# Refining a minibinder against a Bacillaceae phosphohydrolase

The binder covers a largely helical surface of a Bacillaceae phosphohydrolase, where nonpolar side chains lie among lysines and glutamates. It is a 79-residue minibinder that presents two helices to this surface. All structures and binding outcomes here are computed predictions, not experimental measurements.

Target: MIIQALMYAKEKHEGQKRIGGKAYITHPIAVAEILEKKGFDTPYILTGLFHDLLEDTDAKEEEILFYGGEKVLTAVKRVTKIKGYQMIEYIEEIKKDIIAKMVKLADRLHNLLSATIANEKFRRRYVQETEEYYVDLAKGTPFETDIQEALIALKATLS

Starting binder: NERSREQNRTLEAGFRVVGLKLMIEDGEKYVIVTMPKDKATELNRAIVLEFAADIFDVPLVEKSVKVDGDNAIVTFEKQ

Co-folded model of the target and the binder:
């Protein structure tokens, strides 16, 4: 079942590319790996694998429920940006769900690490968003130091 | 090369996070995958083949499966 969840995520992201031309599935895998290495269990890992499915693919909630269960589906819905979202409200919804919070912090960490090869406008936007919303979200979590270090490294590319 | 090492790491990480530990050797004609023999079912080998073909961006066919101790050594041939 769980190995089939990996294949499901791959198939849904088929044909999508990430910054630098890599297959998009490499991002959900990296997010899941960050969570696994920090000792988070299966619901966190599956949410990491699935976190972009509702936002970026034609995945159905029923499919995510089948592979991940209710906790995973709830967290994936919480991290999904919908049209017209406001960042403050989005962050407040994420705070209500510990799985969503940890997965979003892992997602931000991977994006900060990847952003060093992006254009300057993109890098400045990531720095600003991280300082405004994600530094505080990361306080007291296993991601606090990682987010700060990645942010410092990214800011160094903007001198 | 660095691209091949990154592709190996991505494939290994993806399966590790879902409970299948792989060792991957990416060669010129073959991708050789070592996995626990009790996990080397037809279904799991097919999933690994499809994922590997995508990650390495090359069609693969399963060429052989050899048991060596507690492991299965699966050879995929690049097309």
């Amino acid at each position: 079942m769980i190995i089939q969840a990996l294949m499901y995520a791959k198939e849904k992201h088929e044909g999508q590319k990430r910054i630098g031309g890599k297959a998009y599935i490499t991002h959900p895998i990296a997010v899941a790996e960050i969570l696994e290495k920090k000792g988070f269990d299966t619901p966190y890992i599956l949410t990491g694998l699935f976190h972009d499915l509702l936002e970026d693919t034609d995945a159905k909630e029923e499919e995510i429920l089948f592979y991940g269960g209710e906790k995973v589906l709830t967290a994936v819905k919480r991290v999904t940006k919908i049209k017209g979202y406001q960042m403050i409200e989005y962050i407040e919804e994420i705070k209500k769900d510990i799985i969503a919070k940890m997965v979003k912090l892992a997602d931000r960490l991977h994006n900060l690490l990847s952003a060093t090869i992006a254009n300057e406008k993109f890098r400045r936007r990531y720095v600003q968003e991280t300082e405004e919303y994600y530094v505080d979200l990361a306080k007291g979590t296993p991601f606090e130091t990682d987010i700060q270090e990645a942010l410092i490294a990214l800011k160094a590319t903007l001198s | 090369n660095e691209r091949s090492r990154e592709q190996n790491r991505t494939l290994e990480a993806g399966f590790r996070v879902v409970g299948l530990k792989l060792m991957i050797e990416d060669g010129e004609k073959y991708v050789i995958v070592t996995m626990p023999k009790d996990k080397a079912t037809e279904l799991n080998r097919a999933i690994v083949l499809e994922f590997a073909a995508d990650i390495f961006d090359v069609p693969l066919v399963e060429k052989s499966v050899k048991v060596d101790g507690d492991n299965a050594i699966v050879t995929f041939e690049k097309q």

Each variant makes replacements in the template, the best binder so far, and is compared with it.

## 1. V18→E + F51→Y

The binder's V18, in helix 1, rests against target I2, I3 and L6, while its F51, in helix 2, meets target L6, K10, I25 and I29. The variant is predicted to bind far worse and is discarded. No reliable pose emerges. Both replacements bring polar groups to mostly nonpolar surroundings, probably at a cost in desolvation.

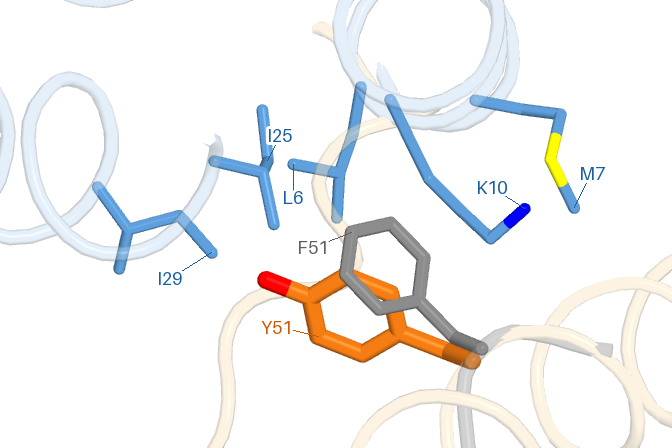
F51→Y overlaid on the template's pose near target L6, M7, K10, I25 and I29, with the old side chain gray, the new orange and target residues blue. The close-ups each come from a single predicted structure, whose polar contacts are dashed; the text counts only contacts that most of the models share.

## 2. F15→Y + L43→V

In helix 1, F15 covers target I3 and L6; in helix 2, L43 grazes target Q4. A large predicted loss follows, leaving the template unchanged. The complex cannot be modelled with confidence. Tyrosine's hydroxyl may lack a partner, although the shorter valine could also contribute.

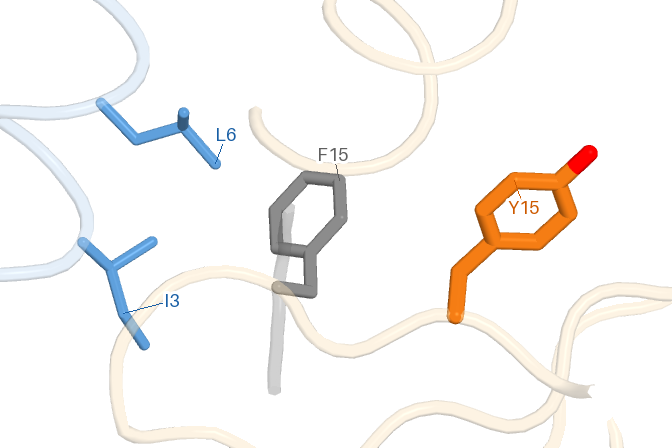
F15→Y overlaid on the template's pose beside target I3 and L6.

## 3. A13→T + A46→K

Binder A13, in helix 1, touches target E33, whereas A46, in helix 2, makes no lasting contact. This variant is predicted to bind better and becomes the template. Threonine keeps the E33 contact and reaches target I29, plausibly through its methyl group. Binder R16 also leaves the like-charged target K37. The new lysine stays clear of the target, but an indirect contribution remains possible.

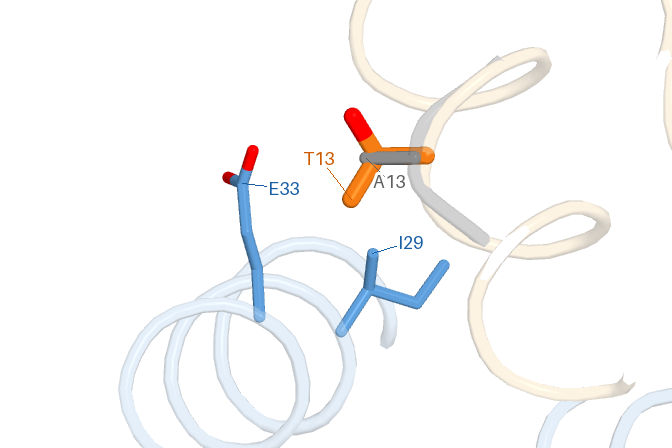
A13→T with target I29 and E33.

## 4. V18→F + L43→I

Binder V18 sits against target I2, I3 and L6, and binder L43 now leans on target Q4. The predicted loss is large, and neither replacement is kept. Phenylalanine gives up target I3 while reaching A32, I45, L46 and L49, and binder V17 loses target I45. The isoleucine at 43 disengages. The ring may crowd a site suited to valine: touching more residues need not mean fitting better.

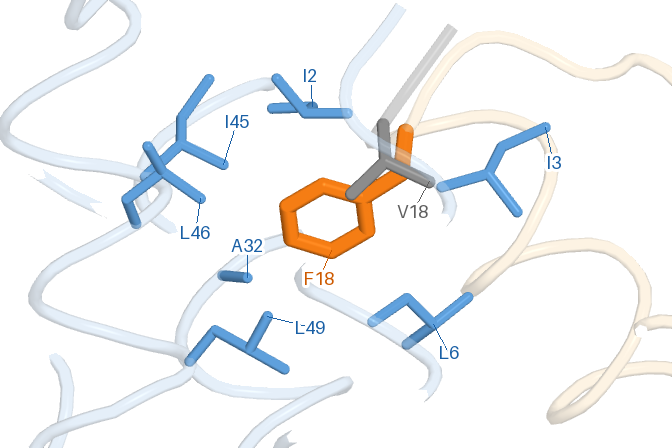
V18→F among target I2, I3, L6, A32, I45, L46 and L49.

## 5. G14→L + N44→Y + E50→V

G14, in helix 1, skims target L6 and I29. In helix 2, N44 brushes target I3, and E50 lies against target M7 near the like-charged E11. Predicted binding is far worse, so the template stands. Without a dependable pose, the cause is uncertain, but leucine may overfill the space left by glycine.

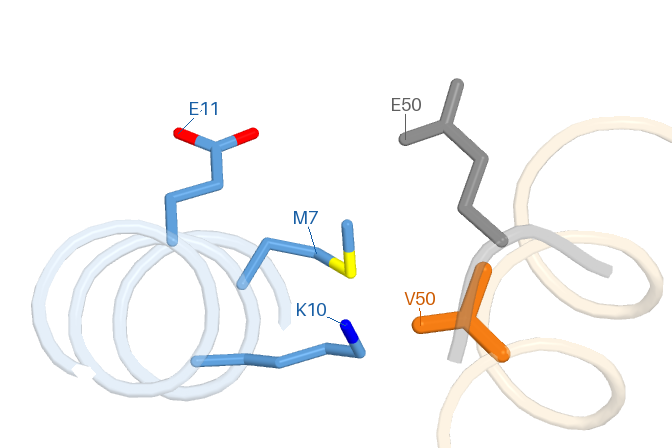
E50→V with target M7, K10 and E11.

## 6. E2→K + M23→S + I47→S

E2, in helix 1, and M23, in the first strand, have no persistent target contacts. I47, in helix 2, spans target I3, Q4 and M7. The result is a predicted gain, and all three replacements carry forward. Serine 47 hydrogen-bonds to target Q4 and still touches M7, which binder F15 now reaches as binder E50 leaves it. A small polar group plausibly suits the neighboring amide, though the other replacements may share the credit.

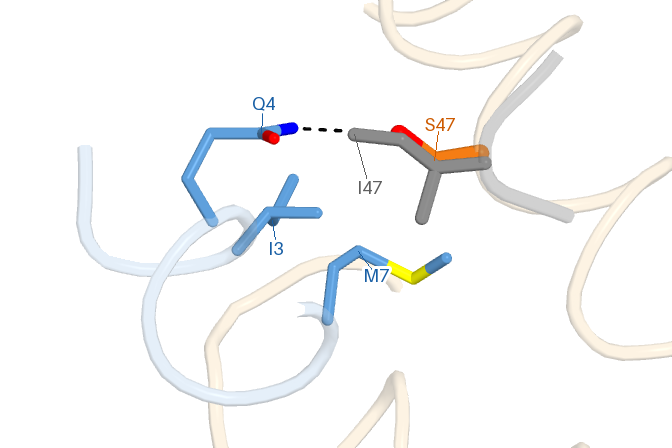
I47→S with target I3, Q4 and M7.

## 7. G14→A + F56→K

Binder G14 only skims target L6 and I29, and F56, in helix 2, has no regular target partner. The pair is predicted to bind better and enters the template. Alanine nestles against both target residues, and binder R9 forms a salt bridge with target E33, although a few contacts fade, including binder F15 with target M7. The added methyl probably fills a small gap, and alanine favors helices more than glycine does. The new lysine makes no lasting contact, and its share is unknown.

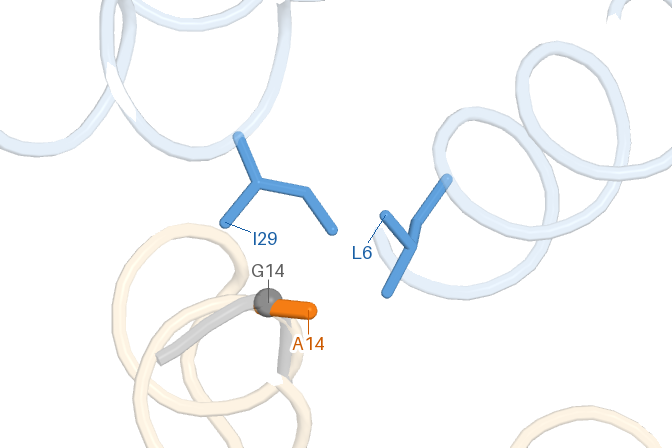
G14→A with target L6 and I29.

## 8. T13→I + S47→D

Binder T13 contacts target I29 and E33, while binder S47 touches target M7 and hydrogen-bonds to Q4. These replacements bring a predicted loss and are dropped. Both new residues keep the old partners, and binder N44 gains a hydrogen bond to target Q4. However, binder F15 loses target I3 and L6, and binder E6 loses its salt bridge to target K22, suggesting that helix 1 seats less well.

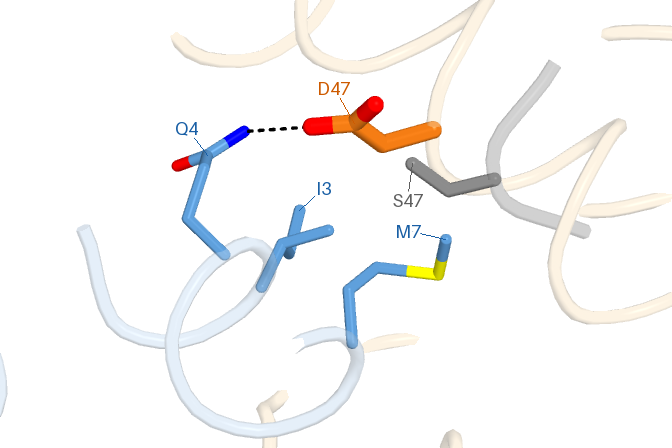
S47→D with target I3, Q4 and M7.

## 9. E6→K + T13→N + A14→V

Along helix 1, E6 pairs with target K22, T13 meets target I29 and E33, and A14 meets target L6 and I29. The variant is predicted to bind far worse and is set aside. Lysine forfeits the salt bridge, asparagine hydrogen-bonds to target E33 but leaves I29, and valine keeps alanine's partners. Binder F15 also loses target I3. Charge reversal and extra bulk at binder position 14 are both plausible causes.

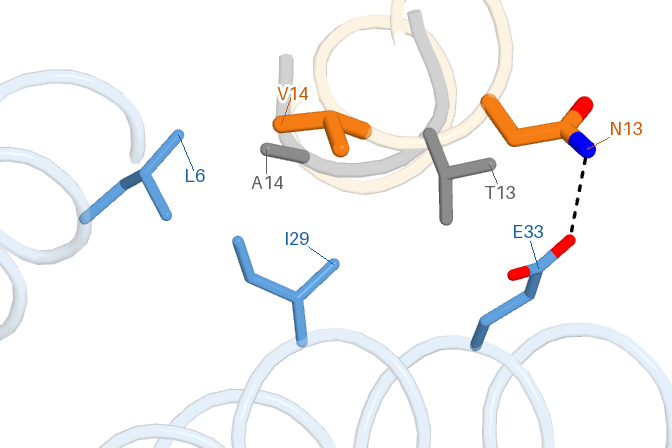
A14→V + T13→N with target L6, I29 and E33.

## 10. T13→Q + N44→W + D54→E

Binder T13 spans target I29 and E33, and binder N44 brushes target I3. D54, in helix 2, forms a salt bridge with target K10 near the like-charged E14. The template survives, since the predicted loss is large. Glutamate preserves that bridge, tryptophan rests on target I3, and glutamine hydrogen-bonds to target E33 while abandoning I29. Binder L20 loses target I3, and binder R9 its bridge to target E33, so the larger side chains may disturb established contacts.

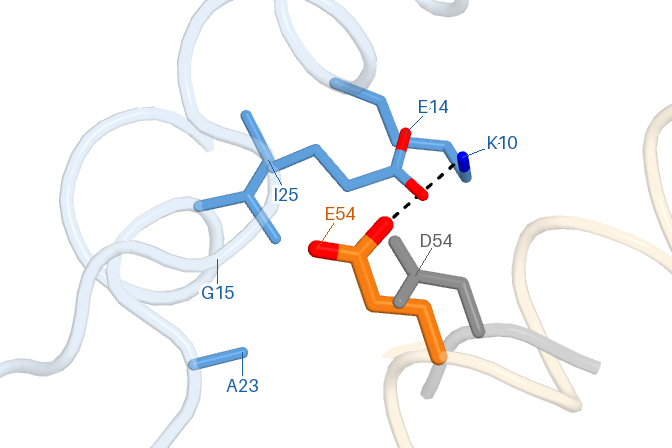
D54→E with target K10, E14, G15, A23 and I25.

## 11. L43→M + N44→I

These helix 2 neighbors lean on target Q4 and brush target I3, respectively. Predicted binding is worse, and neither replacement is retained. Isoleucine settles against target I3, but methionine lets go of Q4. Binder F15 loses target I3 and L6, and the bridge from binder E6 to target K22 disappears. The new contact may come at the expense of helix 1.

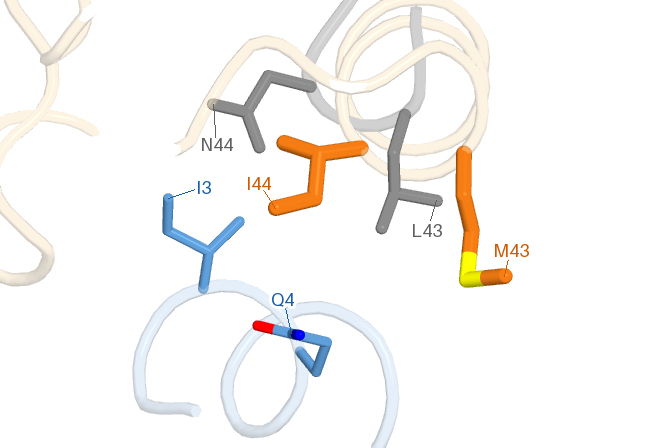
L43→M + N44→I with target I3 and Q4.

## 12. A14→Q + F15→L

Binder A14 touches target L6 and I29, and binder F15 covers target I3 and L6. A large predicted loss rules out the pair. Glutamine hydrogen-bonds to target K10 and keeps I29, while leucine keeps only I3. Neither now holds target L6, and binder E6 and R9 lose their salt bridges. One new hydrogen bond apparently cannot repay these losses.

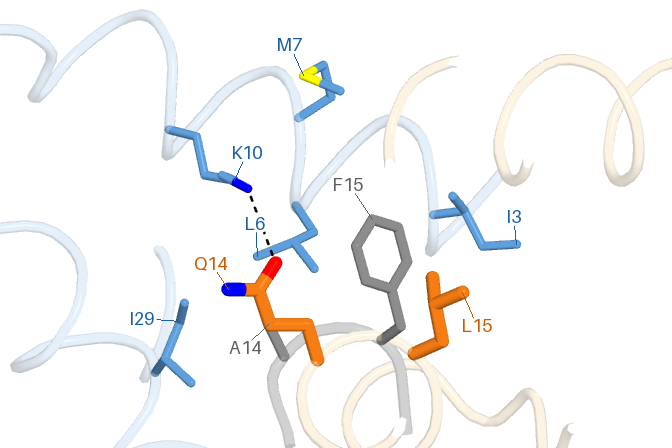
A14→Q + F15→L with target I3, L6, M7, K10 and I29.

## 13. F51→K + D54→E

Binder F51 lies among target L6, M7, K10, I25 and I29, with binder D54 bridging to K10. This combination is predicted to bind far worse and goes no further. It yields no trustworthy pose. Glutamate keeps the bridge in variant 10, so lysine is the likelier cause, replacing a broad nonpolar ring with a positive charge beside target K10.

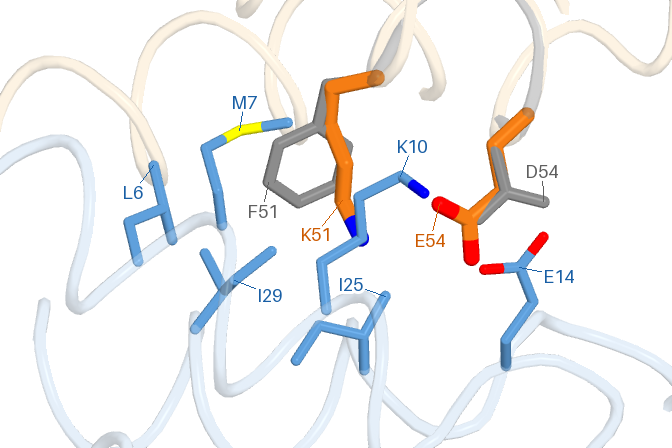
F51→K + D54→E overlaid on the template's pose near target L6, M7, K10, E14, I25 and I29.

## 14. L20→K + I55→K

L20, in a binder loop, rests on target I3, and I55, in helix 2, grazes target I25. The predicted loss is large, so the template remains. No convincing complex forms in the model. Each lysine brings charge toward a target isoleucine, which probably suits neither site, although the two effects cannot be separated.

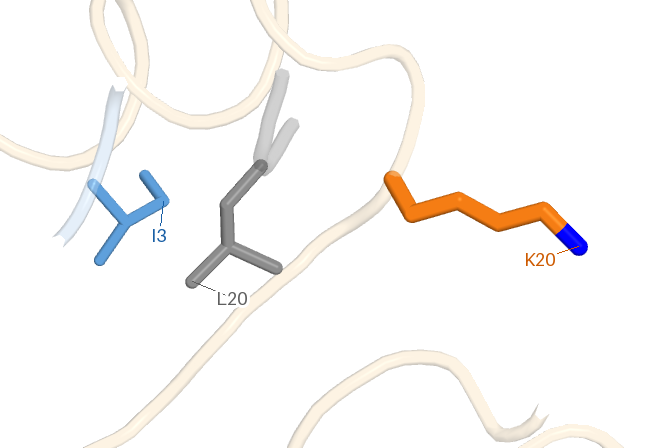
L20→K beside target I3.

## 15. F15→L + E50→M

Binder F15 covers target I3 and L6, while binder E50 sits near the like-charged target E11. The variant is predicted to bind far worse and is not adopted. Methionine removes that charge pairing and contacts target M7, but leucine merely brushes I3, and binder F51 loses target I25. As in variant 12, leucine misses target L6, suggesting that this site needs the ring's reach.

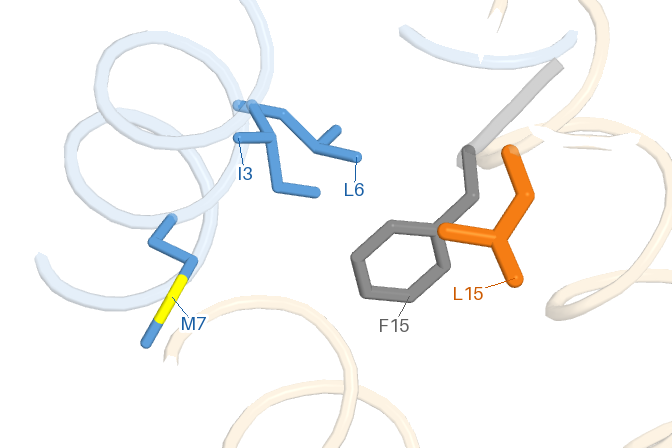
F15→L with target I3, L6 and M7.

## 16. T13→N + A14→L + D54→Y

Binder T13 and A14 share target I29 and also touch target E33 and L6, respectively; binder D54 bridges to target K10. The outcome is a large predicted loss, and the template is kept. The binder shifts: asparagine hydrogen-bonds to target E36, leucine only grazes target L6, A32 and I45, and tyrosine meets target T26 and I29, hydrogen-bonding to the T26 backbone. Binder positions 6, 9 and 54 all lose their salt bridges. Bulk at position 14 may help force this rearrangement.

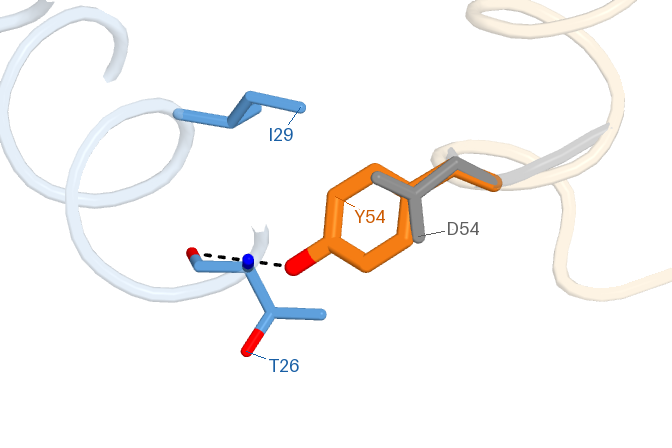
D54→Y with target T26 and I29, the old binder overlaid on the new pose.

## The final design

The best design is variant 7, which accumulates E2→K + A13→T + G14→A + M23→S + A46→K + I47→S + F56→K. Its interface is modelled confidently, and it is predicted to bind far better than the starting binder.

Final binder: NKRSREQNRTLETAFRVVGLKLSIEDGEKYVIVTMPKDKATELNRKSVLEFAADIKDVPLVEKSVKVDGDNAIVTFEKQ

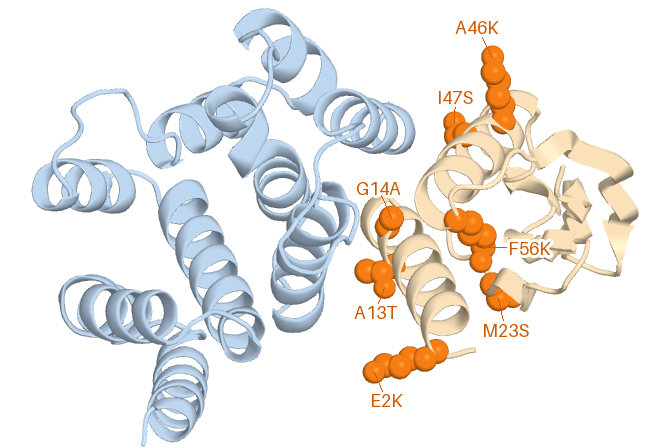
The final complex, with the target pale blue, the binder pale orange and side chains that differ from the start as orange spheres.

## What the target wants

The predictions favor a closely fitted nonpolar core over target I2, I3, L6, I25 and I29. The binder supplies phenylalanines at 15 and 51, valine at 18, alanine at 14 and leucine at 20, while its V17 covers target A32 and I45. At the margins, the favored binder residues are threonine at 13, between target I29 and E33, and serine at 47, hydrogen-bonded to target Q4. Complementary charges surround this core: binder E6 with target K22, binder R9 and R16 with target E33 (R16 also with E36), and binder D54 with target K10.

The predictions argue against charges or hydroxyls in the core, anything larger than alanine at binder position 14, a ring at 18, leucine at 15, and new edge contacts that displace F15. Because every variant combines replacements, these preferences are inferences from recurring patterns and modelled contacts.